# A nanobody against the ribosomal protein S18 acetylase RimI

Target, RimI from Acinetobacter: MFIIRPTEDKDLDPILELWENCGITRPWNHPETDFFRKMTQKDNLFLVAEKDNTVIGSIMGGYDGHRGWIHYLAVHPSHQRIGIATALMQNIERRLIAVGCPKVQLMVRADNTSVIDFYEQLDFEKIESVSLGKRLIKD

Starting nanobody, numbered sequentially along the chain: EVQLVESGGGLVQAGGSLGLSCSASGLTGRILATGWYRQAPGKQREFVARIYSSGSIYYADTVKGRFTISRDNAKNTVYLQMNSLKPEDTAVYYCSSYIENQGKYWGQGTLVTVSS

Predicted starting complex, target first:
């Protein structure tokens, strides 16, 4: 049995370990910095799944006034396929709805068909557009 | 390069007090979190205390009420005041910090010996 709760400062090391084990961070990323910047927002949209006092999942949601966004959805490889990712998504969607967010979006690599299938089972639709990015602060 | 340097270790009698410091240099960002850890001979390194940039503080149960972590952001220094020391507190004490946009770093350690 697992619970879902807002992230606390003490979750830093467990979350960084989770993200590394899930392969969702790269050597040039600064996930510790993302963690603290998100914690500063105090929006209750950064959640963990916890079982037996162990962080086994995460989700980082955001609302920019126009759209909701999902980043860092992660479930420990040893705890997959027991509904943790679905529960995290359902929780974040309720929280986004509560703040008036009309639509949530996310990005998945085009070749990650299993993750795309997961989101489509949750009623997400592919958006036909291109993603453009610009680095504002050099690493 | 980021460097963390512990100081303040030494020999103290049981019941005594000792203050450690962890000074950071080479930073291009701020300190996000600093923790103190210790390793006794033949044992695994264990968590002692941590302070986060938010001001949140956490202690291991074995040191609650006896140790106090604090910081001076102007000096990029974190302190560990150790009171009511016991022989089982004998260890090499390490600090570790997360630095904004630079990652995680460890100090070299400072030896604390508590004699009975």
């Amino acid at each position: 049995m697992f619970i879902i709760r807002p992230t606390e400062d003490k979750d830093l090391d467990p979350i960084l370990e989770l993200w590394e084990n899930c392969g969702i961070t790269r050597p040039w990323n600064h996930p510790e910095t993302d963690f603290f910047r998100k914690m500063t927002q105090k929006d209750n949209l950064f959640l963990v799944a916890e079982k037996d006092n162990t962080v086994i999942g995460s989700i980082m949601g955001g609302y920019d006034g126009h759209r909701g966004w999902i980043h860092y959805l992660a479930v420990h490889p040893s705890h997959q396929r027991i509904g943790i990712a679905t529960a995290l998504m359902q929780n974040i969607e309720r929280r986004l709805i509560a703040v008036g967010c009309p639509k949530v979006q996310l990005m998945v690599r085009a070749d990650n068909t299993s993750v795309i299938d997961f989101y489509e089972q949750l009623d997400f639709e592919k958006i036909e557009s291109v993603s453009l990015g610009k680095r504002l602060i050099k690493d | 390069e980021v460097q963390l340097v512990e100081s303040g270790g030494g020999l103290v009698q049981a019941g005594g007090s000792l203050g450690l410091s962890c000074s950071a240099s080479g930073l291009t960002g701020r300190i996000l979190a600093t923790g103190w850890y210790r390793q006794a001979p033949g044992k695994q390194r264990e968590f002692v205390a941590r302070i986060y940039s938010s001001g949140s503080i956490y202690y291991a149960d074995t040191v609650k009420g006896r140790f106090t972590i604090s910081r001076d952001n102007a000096k990029n220094t974190v302190y560990l005041q150790m009171n009511s020391l016991k022989p089982e507190d004998t260890a090499v004490y390490y600090c570790s910090s997360y630095i904004e946009n630079q990652g995680k770093y460890w100090g070299q350690g400072t030896l604390v010996t508590v004699s009975s």

Every structure described here, and every rise, fall or lack of change in affinity, is a computational estimate rather than a measurement.

## CDR2 and target F36

The first step was S53Y, at a CDR2 serine that only grazed target F36. In silico, the variant's affinity improved over the starting design. The new tyrosine packed against F36, as did binder R30, now close to the like-charged target R37, while binder Y52 lost its F36 contact. A larger side chain probably covered the hydrophobic ring better. This variant became the parent sequence.

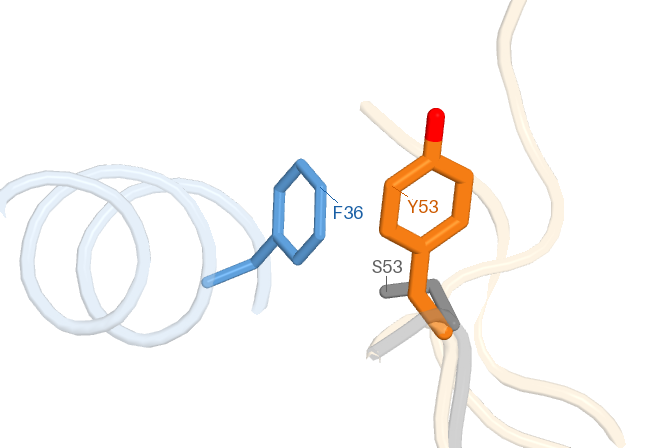
S53Y beside target F36, with the old side chain in gray, the new one in orange and target residues in blue. The close-ups each come from a single predicted structure, whose polar contacts are dashed; a bond that most other predictions lack is treated as absent in the text.

## Binder Y98 and the target helices

The second step combined S54R, Y98F and G103A. Binder S54 had hydrogen-bonded to target D9, and G103 had brushed target E32. Y98, in CDR3, had lain against target L12, D13, L16 and E32, hydrogen-bonding to D13. As a result of these mutations, much predicted affinity was lost. No reliable pose emerged, and the loss could not be assigned to any single mutation.

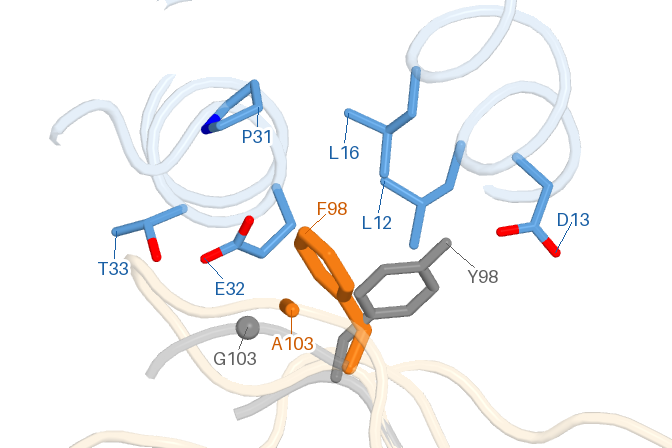
Y98F and G103A overlaid on the parent pose, with target L12, D13, L16, P31, E32 and T33.

Next, Y98D was joined by R30Q and L32I in CDR1, where R30 had rested on target F36 and L32 on target E32, T33 and F36. Together, they were predicted to be highly detrimental to binding. The pose was uncertain. An aspartate near target D13 and E32 might have been repelled, but it was not tested alone.

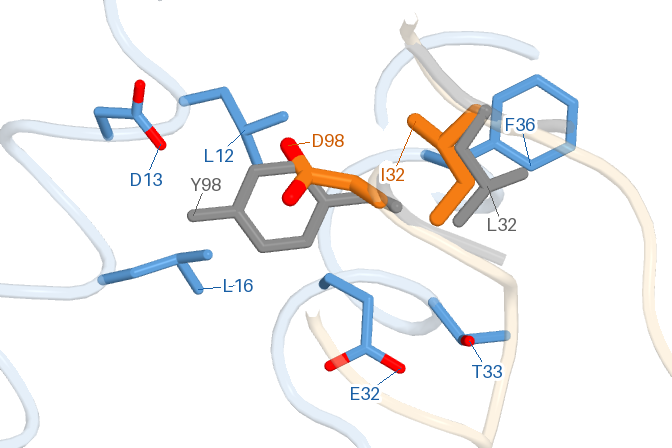
Y98D and L32I overlaid on the parent pose, with target L12, D13, L16, E32, T33 and F36.

Y98K changed only the tyrosine spanning those target leucines and acids. In silico, affinity declined steeply relative to the parent sequence, and no dependable pose was found. A complementary charge apparently could not replace a ring that covered the leucines while offering a hydroxyl to D13.

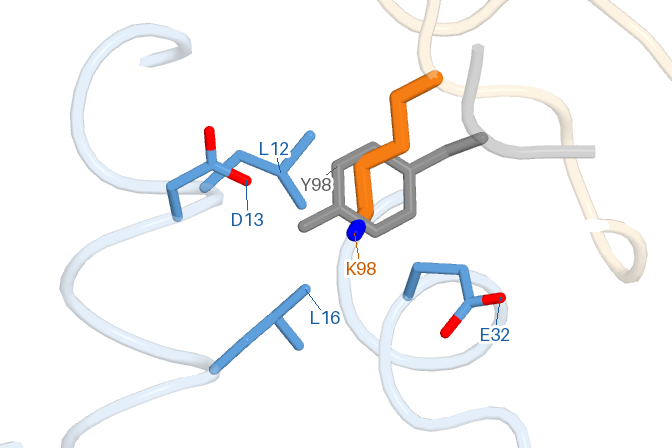
Y98K with target L12, D13, L16 and E32.

## CDR2 along target D9 to D13

Y52H replaced a tyrosine that packed against target D9, K10 and L12 and hydrogen-bonded to the D9 backbone. As a result, predicted affinity was neither gained nor lost, and the parent sequence was kept. The pose shifted: histidine hydrogen-bonded to D9 and packed on target F36, while binder R50 switched its salt bridge from target D13 to D9. The new contacts may have offset those given up.

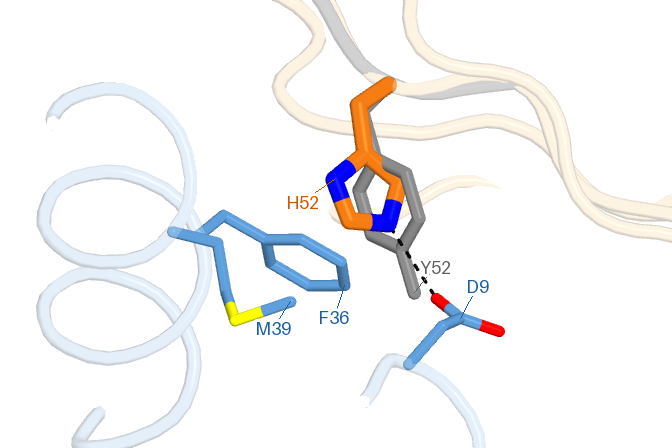
Y52H with target D9, F36 and M39, the old binder overlaid on the new pose.

R50G removed the arginine that formed a salt bridge with target D13. Applied to this binder, it was predicted to be neutral for binding, and it was not carried forward. Glycine made no lasting contact, but binder K104 paired with D13, which probably compensated.

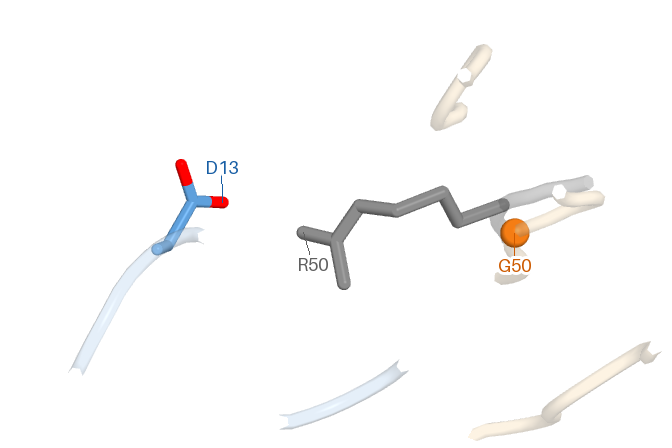
R50G with target D13.

Y52N put a small amide in place of the ring lying on target D9, K10 and L12. In silico, affinity fell far below that of the parent sequence. No pose could be trusted; asparagine plausibly offered too little packing surface.

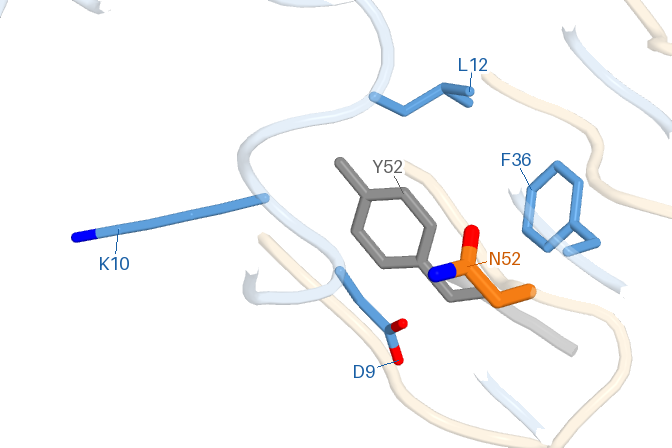
Y52N with target D9, K10, L12 and F36.

## The CDR3 glycine and the CDR2 loop

G103Y introduced a large ring where glycine had just reached target E32. As a result, a great deal of predicted affinity was lost. The complex had no convincing pose, perhaps because the ring crowded the target or distorted CDR3.

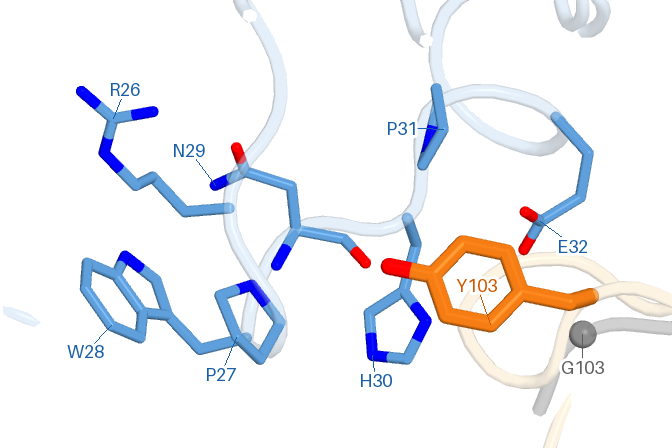
G103Y overlaid on the parent pose, with target R26, P27, W28, N29, H30, P31 and E32.

Y52S reduced the tyrosine covering target D9, K10 and L12 to a serine. This was predicted to be strongly detrimental to binding. Serine still touched and hydrogen-bonded to D9 but did not reach K10 or L12, suggesting that a hydrogen bond could not substitute for the ring.

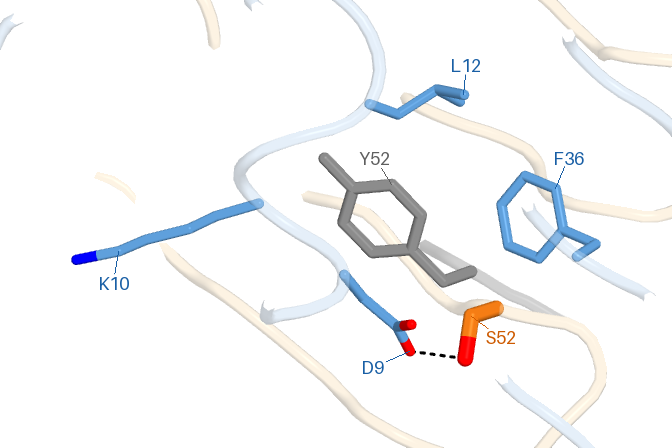
Y52S with target D9, K10, L12 and F36.

S54K exchanged the serine hydrogen-bonded to target D9 for a lysine. In silico, the variant's affinity dropped sharply against the parent sequence. Lysine formed no salt bridge with D9 and merely skimmed target T40. New hydrogen bonds, from binder Y37 to target D13 and the binder G103 backbone to target E32, did not compensate. Lysine was probably too long to engage so near an aspartate.

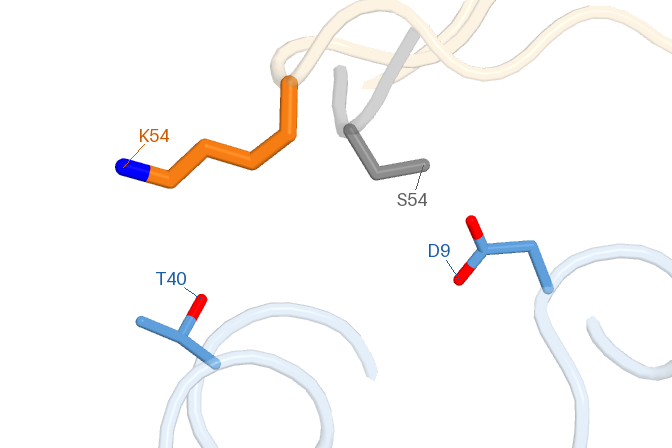
S54K with target D9 and T40.

Y52T placed a short, branched side chain at the tyrosine's seat on target D9, K10 and L12. With this mutation, predicted affinity was greatly reduced. Threonine packed on target F36 instead, and binder S54 lost its bond to D9. Several contact changes resembled those of the tolerated Y52H, so contacts alone did not explain the gap, though the series suggested a need for an aromatic ring.

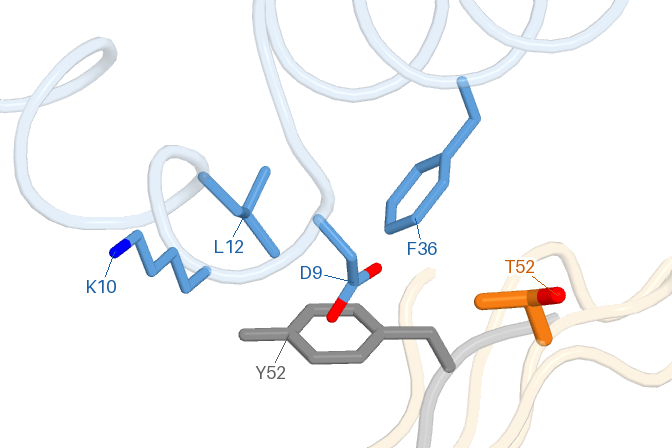
Y52T with target D9, K10, L12 and F36.

G103A added just a methyl group to the glycine bordering target E32. It was predicted to be detrimental to binding, though less so than tyrosine. Alanine held no stable target contact, and so small a contact change did not account for the decline.

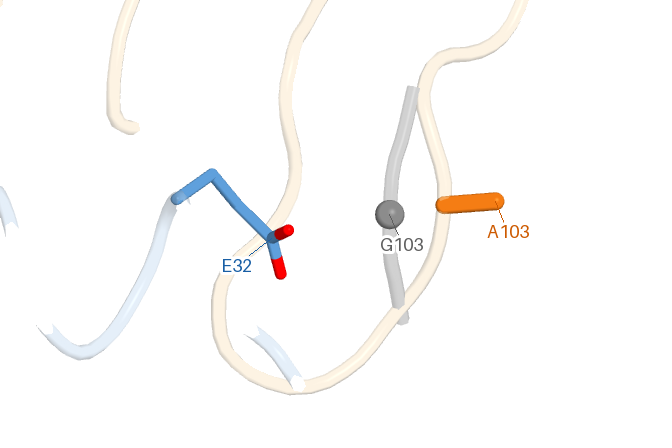
G103A with target E32.

The following step combined S54G, S56A and I99R. Both binder serines had hydrogen-bonded to target D9, while I99 had lightly touched target E32 and T33. In silico, affinity declined severely relative to the parent sequence. Positions 54 and 56 no longer engaged the target, and arginine remained as peripheral as isoleucine. Losing the hydroxyls around D9 was a likely cause, although no mutation was isolated.

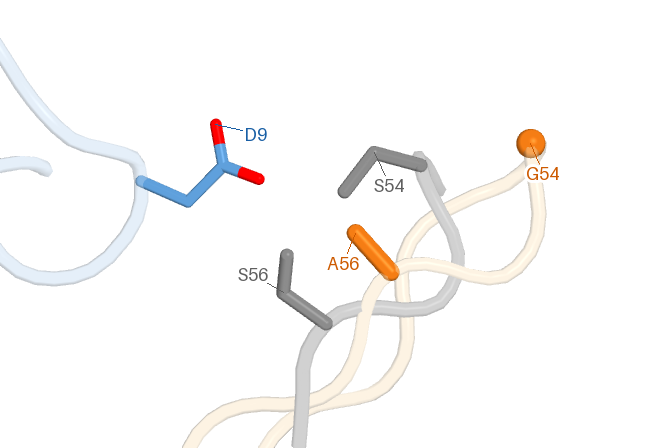
S56A and S54G with target D9.

## CDR3 along target H30 to R37

G103S gave the glycine near target E32 a small polar side chain. As a result, predicted affinity was lost. Serine, like alanine, found no steady partner. Since every replacement fared worse, CDR3 may have needed glycine's backbone freedom or lack of bulk.

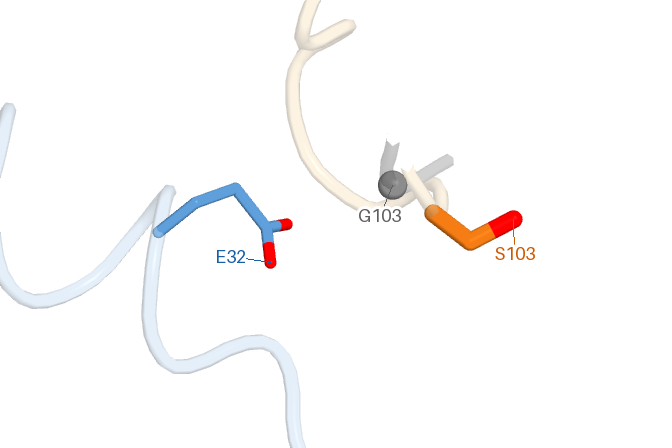
G103S with target E32.

E100K reversed the charge of a glutamate that packed on target T33 and formed a salt bridge with target R37. Applied to this binder, it was predicted to be very detrimental to binding. The pose was unresolved, consistent with an attraction to R37 turning into repulsion.

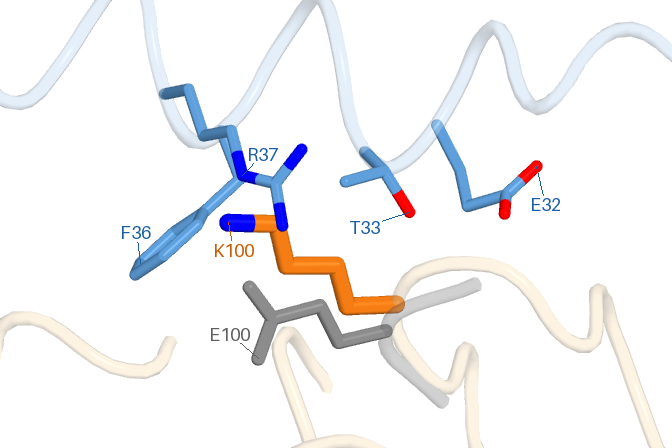
E100K overlaid on the parent pose, with target E32, T33, F36 and R37.

R50H, Y53I and N101L were then made together. Binder R50 had paired with target D13, Y53 had packed on target F36, and the N101 backbone had hydrogen-bonded to target H30 and T33. In silico, the variant's affinity improved over the parent sequence, which it replaced. Leucine kept those backbone bonds and added packing on H30 and T33. Isoleucine stayed on F36, where binder Y52 returned while losing its bond to the target D9 backbone. Histidine only grazed D13, which binder K104 took up, and binder R30 left both F36 and the like-charged target R37. Extra packing and reduced repulsion may have helped, but no single mutation could be credited.

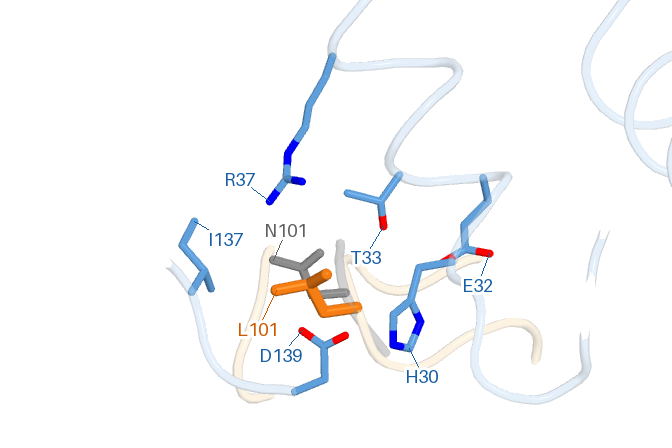
N101L with target H30, E32, T33, R37, I137 and D139.

## What the target wants from a binder

The best design carried R50H, S53I and N101L relative to the start, and had higher predicted affinity with a moderately confident interface: EVQLVESGGGLVQAGGSLGLSCSASGLTGRILATGWYRQAPGKQREFVAHIYISGSIYYADTVKGRFTISRDNAKNTVYLQMNSLKPEDTAVYYCSSYIELQGKYWGQGTLVTVSS

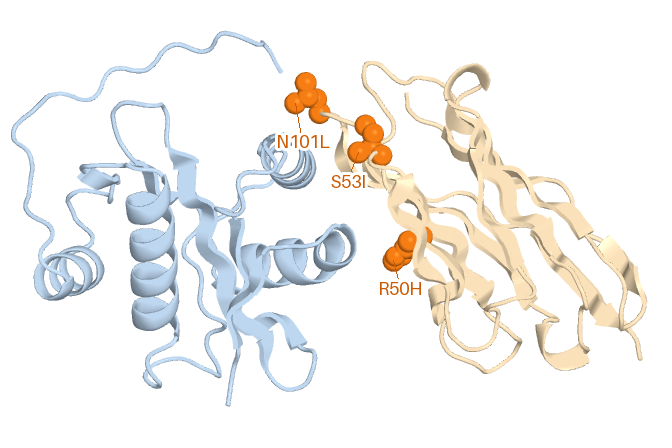
The final complex, with the target in pale blue, the binder in pale orange and side chains that differ from the start as orange spheres.

The predictions favored aromatic rings at binder positions 52 and 98: Y52 over target D9, K10 and L12, and Y98 across target L12, L16 and E32 with a hydrogen bond to D13. They favored short hydroxyl side chains at 54 and 56 for target D9, and hydrophobic cover for target F36 from position 53, supported by binder L32 and Y52. Target D13 appeared to accept a positive partner from either binder 50 or 104. Leucine at 101 suited target H30 and T33, though it was tested only in combination.

The predictions argued against small polar residues at binder 52, lysine at 54 or 98, and replacing G103. They also disfavored lysine at 100, near target R37, even though the E100 salt bridge was not among the final design's main contacts.